Q: The target is a CHY-type domain-containing protein from Bacteroidota, with this sequence: MKLTYLFITLSILLFSQNIFAQEKTDQPFNIIEIGEVRVFGKSIDKQTRCVHWHSDLDIIAIKFKCCDKYYPCFSCHEEEADHKHAVWPKGEFDEKAILCGVCRHELSIKEYMASGNTCTNCKSSFNPGCSNHYHLYFETDKKKVGRNELNP

The starting design is a 66-residue minibinder: NPEREMKRRITQALLADLEAEVEAFLAVFREVNGDGQDDAERAIKNAMHQAFYDEMPELGLDDYPH

Here is the predicted structure of the unmutated complex.
Amino acid sequence: MKLTYLFITLSILLFSQNIFAQEKTDQPFNIIEIGEVRVFGKSIDKQTRCVHWHSDLDIIAIKFKCCDKYYPCFSCHEEEADHKHAVWPKGEFDEKAILCGVCRHELSIKEYMASGNTCTNCKSSFNPGCSNHYHLYFETDKKKVGRNELNP
Amino acid sequence: NPEREMKRRITQALLADLEAEVEAFLAVFREVNGDGQDDAERAIKNAMHQAFYDEMPELGLDDYPH
Repeated sequence: MKLTYLFITLSILLFSQNIFAQEKTDQPFNIIEIGEVRVFGKSIDKQTRCVHWHSDLDIIAIKFKCCDKYYPCFSCHEEEADHKHAVWPKGEFDEKAILCGVCRHELSIKEYMASGNTCTNCKSSFNPGCSNHYHLYFETDKKKVGRNELNP
Repeated sequence: NPEREMKRRITQALLADLEAEVEAFLAVFREVNGDGQDDAERAIKNAMHQAFYDEMPELGLDDYPH
């Protein structure tokens, strides 16, 4: 009798874990829910770090204009996407497109660019290297010559 | 692309070293200045990361985009 209950409860717990462990398996890509949004990418942690960028400050996800999906980095998007990436035009910089993985706050593009690499809600620090690649996500006037001009 | 993968591996190794240096520096900073200096610690961490990413183009490592 007691052994039967233990077996039944263990089976239910194992099924529940399998059902709820859906997005964090060893699949090439996974999806996690962070606050009210889904984040797509490779080996994503709960603060939106990924296989490509997983330092302490790699705590944002960016919504891509082309598909309206949040990804932790450009490489996560390019490795999944079956479409050409698109950038947010300047007329849309009031759109919420940056997720803080620490506090789950969504920033507008304008807020993010003016943030000094700091979450406006929780003050967590963002990776400052991302500003070198804004042109991959957002419309820019032009790239600076020299140190800030990155050559493919 | 073997060259791009090599640059990625070098970048991640240097970044792991940076993270260890940041933690070691902050441990000494807390020992000298006490706990509860959250703004100063955040500024130190940010400055060390900024300096690292400012040097990446000089090392030829800036073609691995975020």

Where on the target does it sit?

A: Its two helices and tail loop lie mainly against two stretches of the target, the loop from His52 to Leu57 and the segment from Ser125 to His133. All structures and outcomes here are computed predictions, with no experiment behind them.

Q: What does L15H/Q50H do to the starting design?

A: Predicted affinity decreases. The binder's Leu15, in the first helix, rests on target Trp53, and its Gln50, in the second, on target Pro128. A polar histidine may be a poor substitute for leucine against an indole ring, but the variant cannot be placed reliably, and either mutation could be responsible.

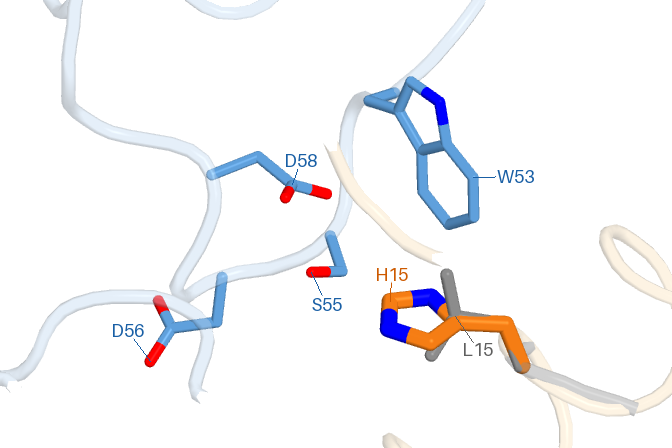
L15H overlaid on the earlier pose, with the old side chain gray, the new one orange, and target Trp53, Ser55 and Asp56 blue. Throughout, dashed lines are the polar contacts of just the one model drawn; the discussion ignores those that don't recur across predictions.

Q: How about E19D/N46Q?

A: Predicted affinity increases, making this the best design so far. In the first helix, the shorter Asp19 keeps Glu19's contacts with target Ser55 and Asp56, including a hydrogen bond to the Asp56 backbone. In the second, Asn46 bonds to target Ser125, whereas Gln46 lies against that serine and bonds to target Thr118 and the Asn117 backbone. Glutamine's reach plausibly helps, although the pose shifts and neither mutation is tested alone.

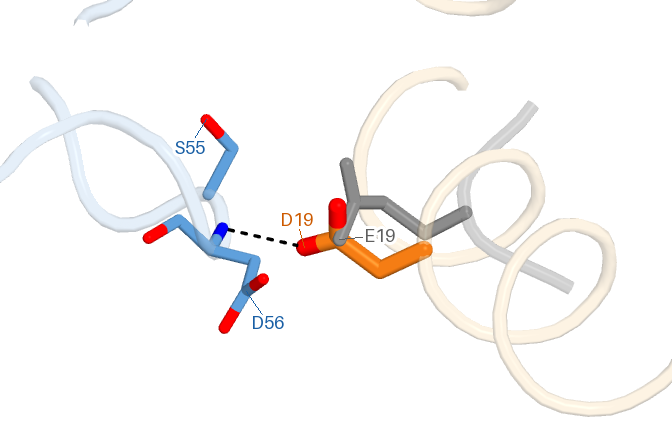
E19D beside target Ser55 and Asp56.

Q: With those carried forward, what comes of Q46M/P65I?

A: The pair decreases predicted affinity. Methionine cannot reproduce the hydrogen bonds of binder Gln46, and isoleucine may loosen the tail where the Pro65 backbone bonds to target Trp53. Both explanations are inferences, since no dependable pose emerges.

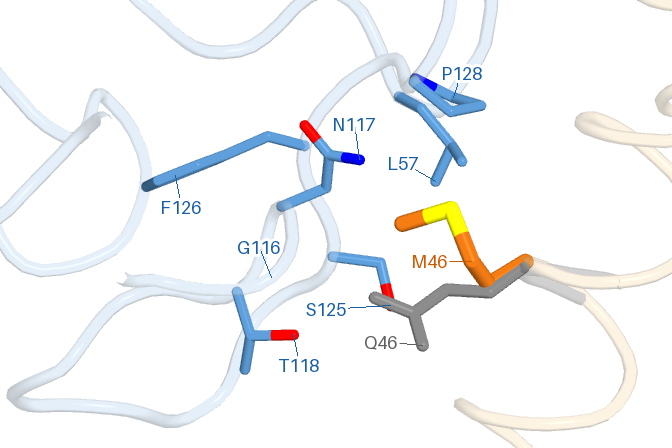
Q46M overlaid on the earlier pose, with target Asn117, Thr118 and Ser125.

Q: And H49L/Y53F?

A: Predicted affinity decreases sharply. In the second helix, His49 touches target Leu57 and Pro128, while Tyr53 lies along target Asn127 to Gly129 and hydrogen-bonds to Asn127. Both replacements remove polar groups that this surface may favor, though the variant's placement is too uncertain to show new contacts.

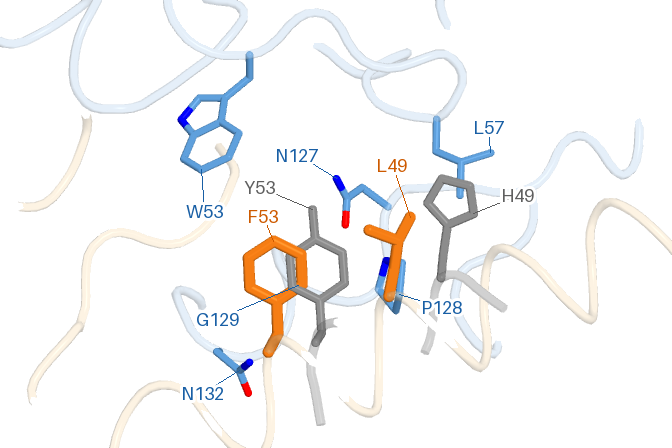
H49L/Y53F with target Trp53, Leu57, Asn127 and Pro128.

Q: What happens with R8F/Y53H/P57D?

A: There is a large increase in predicted affinity, and all three are kept. In the second helix, Pro57 has no stable partner, but Asp57 hydrogen-bonds to target Asn132 and His133. Binder His53 preserves tyrosine's bond to target Asn127 and sits against target Trp53 and Gly129. In the first helix, Phe8 gives up arginine's bond to the target Val51 backbone but stays against His52. The pose shifts, and binder His49 gains a bond to target Ser55. The added polar contacts are an attractive explanation, but no single mutation can take the credit.

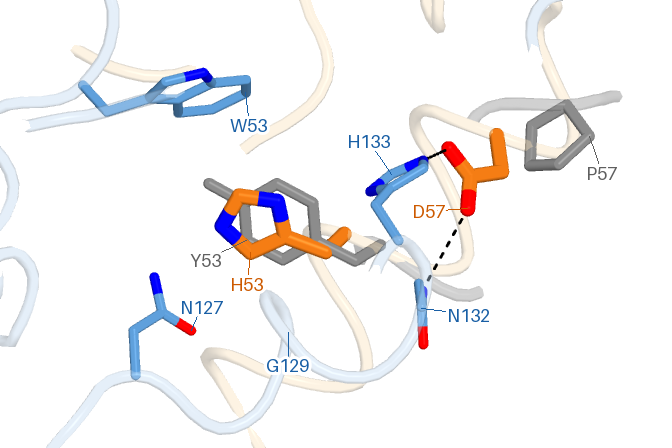
Y53H/P57D with target Trp53, Asn127, Asn132 and His133, the old binder overlaid on the new pose.

Q: How does A13S/H49Y compare with that design?

A: Its predicted affinity decreases greatly. Binder position 13 makes no lasting contact with either side chain. Tyr49 touches target Ser55, Leu57 and Pro128, but exchanges histidine's bond to Ser55 for one to the Asp56 backbone. The binder's His66 also loses its bonds to target Asp58 and Tyr137, so the larger ring may be accommodated at a cost elsewhere.

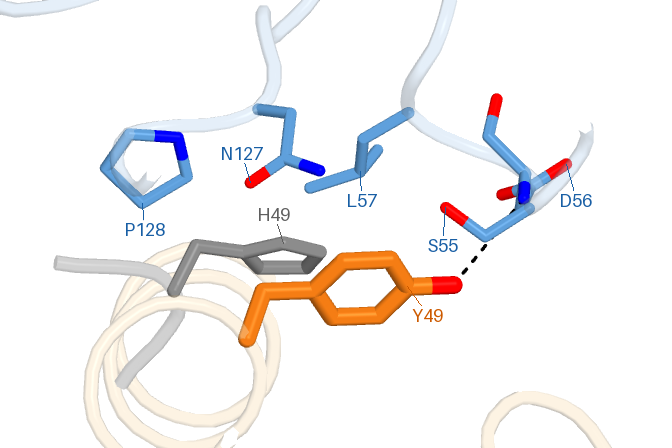
H49Y among target Ser55, Asp56, Leu57 and Pro128.

Q: What about R9E/H53F/H66Q?

A: Again, predicted affinity decreases steeply. Binder Phe53 still contacts target Trp53 and Gly129 but cannot make histidine's hydrogen bond to Asn127. Glu9 loses arginine's faint contact with target Ile19, and in the tail, Gln66 trades a bond to target Asp58 for one to the Cys130 backbone. The binder shifts, and its His49 lets go of target Ser55. Both variants containing Phe53 fare badly, which suggests that a polar group matters there, though neither isolates it.

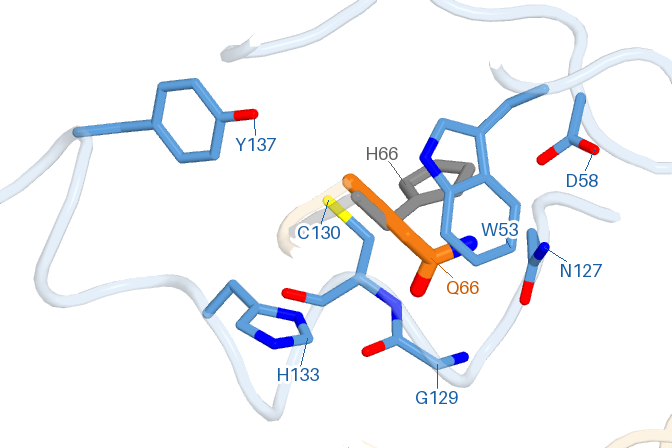
H66Q with target Trp53, Asp58, Cys130 and Tyr137.

Q: What is the effect of R4K/D62T?

A: Predicted affinity increases, and this becomes the best design so far. In the tail, Asp62 only grazes target His133, whereas Thr62 settles against target Trp53, to which binder Tyr64 now hydrogen-bonds. Threonine's methyl group may suit that ring. There are apparent costs too: Lys4 loses arginine's salt bridge to target Glu79, and the shifted pose brings the negative charges of binder Asp19 and Glu23 near target Asp56.

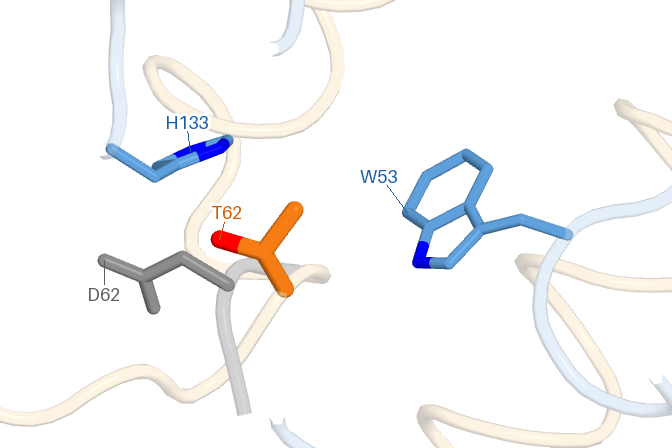
D62T with target Trp53 and His133, the old binder overlaid on the new pose.

Q: From there, what does D19Y/A51G give?

A: A large decrease in predicted affinity, with no trustworthy pose. Binder Asp19 fits against target Ser55 and Asp56, where tyrosine may be too bulky. Ala51 has no regular contact with the target, but a flexible glycine there could destabilize the second helix.

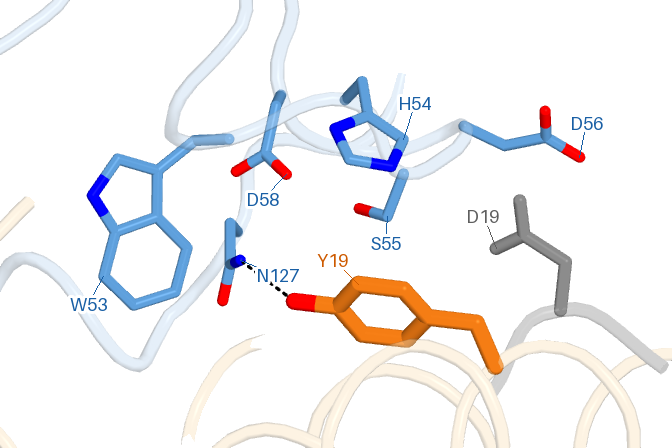
D19Y near target His54, Ser55 and Asp56.

Q: And D19T/H49L?

A: Predicted affinity decreases markedly here too, and the binder's position is uncertain. Threonine may not reach the target Asp56 backbone as Asp19 does, and leucine cannot replace His49's hydrogen bond to target Ser55. Every variant replacing binder His49 has fared much worse, though always alongside another mutation.

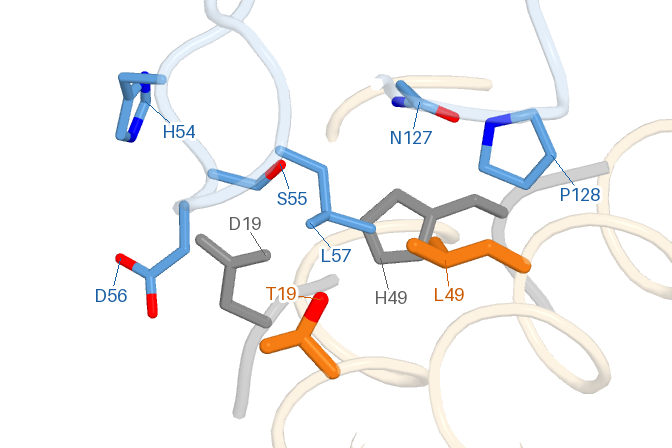
D19T/H49L with target Ser55, Asp56, Leu57 and Asn127.

Q: How does D17F/H53T fare?

A: It decreases predicted affinity. Binder position 17 has no steady partner before or after. Thr53 touches target Gly129 and Asn132 but lacks histidine's contact with target Trp53 and its bond to Asn127. Polarity alone therefore seems insufficient there, and the side chain probably needs reach as well.

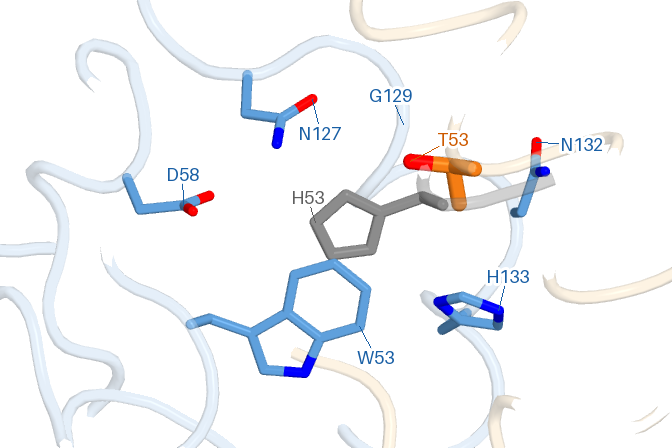
H53T with target Trp53, Asn127, Gly129 and Asn132.

Q: What follows from F25Y/M48F?

A: Predicted affinity decreases substantially. Neither position, one in each binder helix, holds a contact with the target in either design. Yet the pose moves, and binder Tyr64 loses its bond to target Trp53 and its contact with His133. Larger side chains might alter how the helices fit together and so displace the tail.

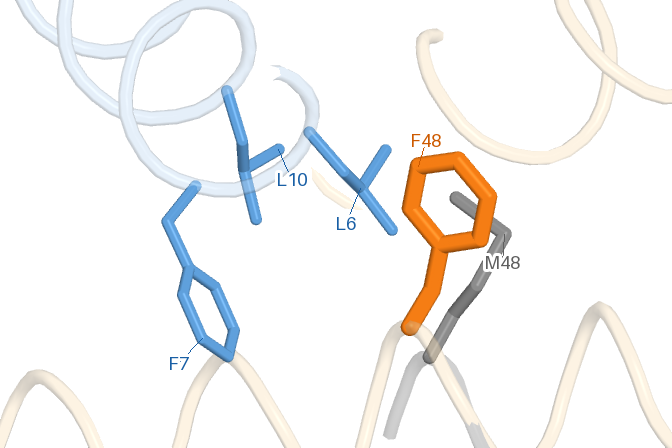
M48F with target Leu6, Phe7 and Leu10.

Q: What about D17L/E21L?

A: The result is a strong decrease in predicted affinity. These first-helix positions make no persistent target contact as acids or as leucines. In the shifted pose, binder Leu15 leaves target His54, and binder Asp19 loses its contact with Ser55 and its bond to the Asp56 backbone. Those losses may explain the outcome, but the contacts do not reveal why the binder moves.

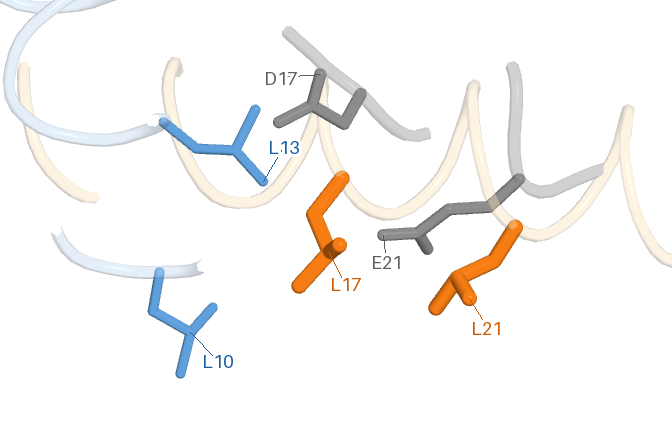
D17L/E21L with target Leu10 and Leu13, the old binder overlaid on the new pose.

Q: What does T11I/H66Q do?

A: It increases predicted affinity, and both mutations are carried forward. In the first helix, Thr11 merely brushes target Trp53, while Ile11 lies against it, a sensible pairing of hydrophobic groups. Binder position 66 has only marginal contacts either way. Binder Phe8 gains target Val51, and the charges of binder Asp19 and Glu23 no longer crowd target Asp56. The contacts point toward Ile11, although it is not tested alone.

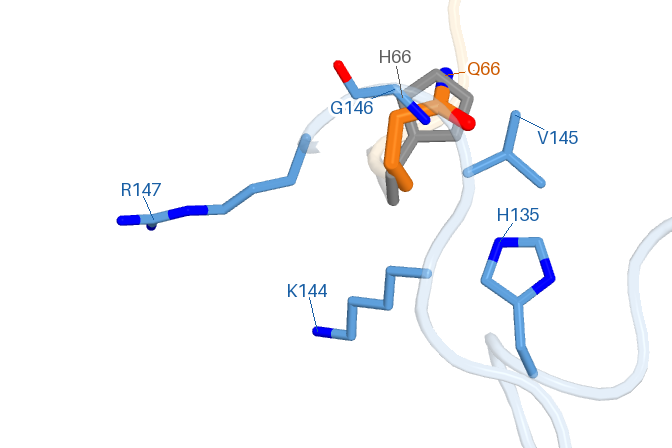
H66Q near target His135 and Arg147.

Q: And Q46S/Q50T?

A: Predicted affinity decreases. Binder Gln46 hydrogen-bonds to the target backbone at Asn117 and Phe126, Gln50 bonds to target Asn132, and both rest on Pro128. Serine and threonine only skim that proline, and the pose shifts. They are probably too short to span the same gaps.

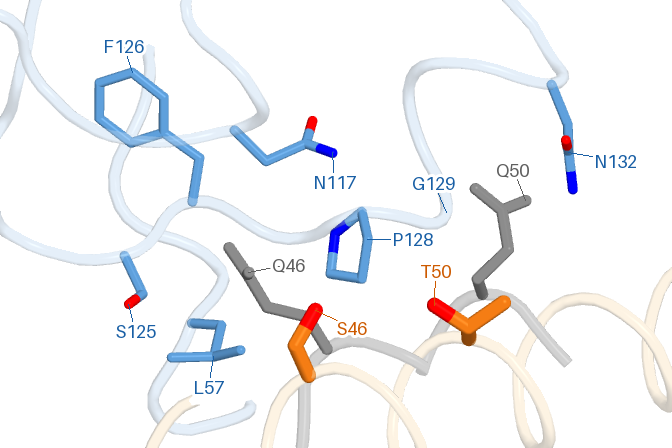
Q46S/Q50T with target Asn117, Phe126, Pro128 and Asn132.

Q: How does Q12A/Q46T/Q66E turn out?

A: Predicted affinity decreases by a wide margin. In the first helix, Ala12 loses glutamine's bond to the target His52 backbone. Thr46 keeps contact with target Pro128 but loses the backbone bonds, and Glu66 scarcely reaches target His135. As the pose changes, binder Phe8 leaves target Val51 and binder Phe52 leaves target Trp53. The missing hydrogen bonds are a likely contributor.

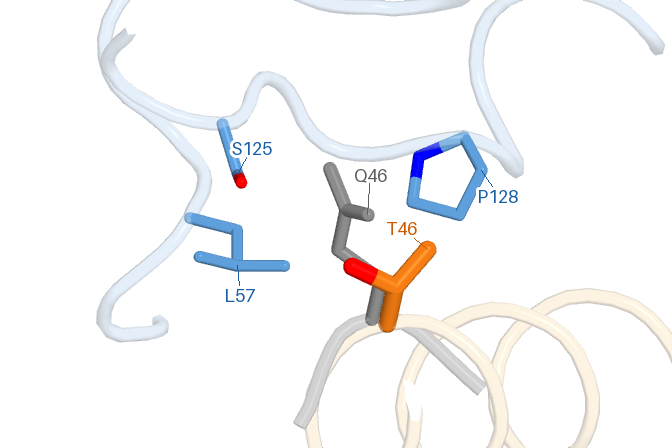
Q46T with target Leu57, Ser125 and Pro128, the old binder overlaid on the new pose.

Q: Which design is best overall?

A: The one that adds T11I/H66Q, with a large increase in predicted affinity over the start and a confidently modelled interface. Altogether it carries R4K/R8F/T11I/E19D/N46Q/Y53H/P57D/D62T/H66Q: NPEKEMKFRIIQALLADLDAEVEAFLAVFREVNGDGQDDAERAIKQAMHQAFHDEMDELGLTDYPQ

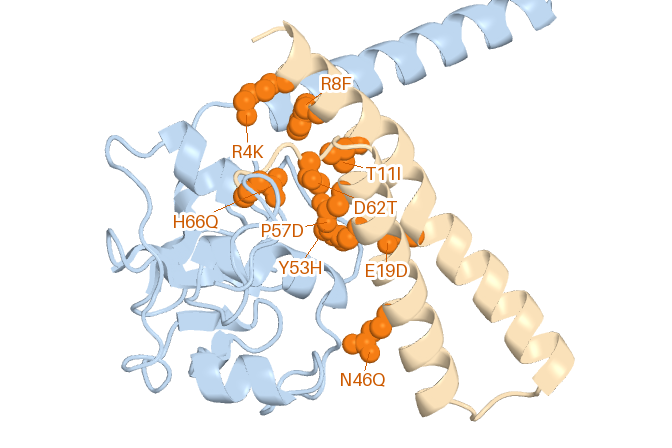
The final complex, with the target pale blue, the binder pale orange and the side chains that differ from the start as orange spheres.

Q: So what does this target want from a binder?

A: The predictions favor hydrophobic cover around target Val51 to His54, especially Trp53, supplied by binder Phe8, Ile11, Leu15 and Phe52, with Thr62 alongside. In the tail, Tyr64 hydrogen-bonds to that tryptophan and joins Pro65 against target Phe74 and Leu136.

Elsewhere they favor polar side chains of suitable length. Glutamines at binder positions 12 and 46 reach the target backbone, as does a compact aspartate at 19. Histidines at 49 and 53 combine ring packing with bonds to target Ser55 and Asn127. Binder Gln50, Asp54 and Asp57 gather around target Asn132, and binder Lys45 pairs with target Asp56.

They disfavor replacing binder His49, putting phenylalanine or threonine at 53, tyrosine or threonine at 19, or a short or nonpolar residue at 46. Helix positions that do not touch the target also call for care. Because the mutations come in groups, each of these preferences remains an inference.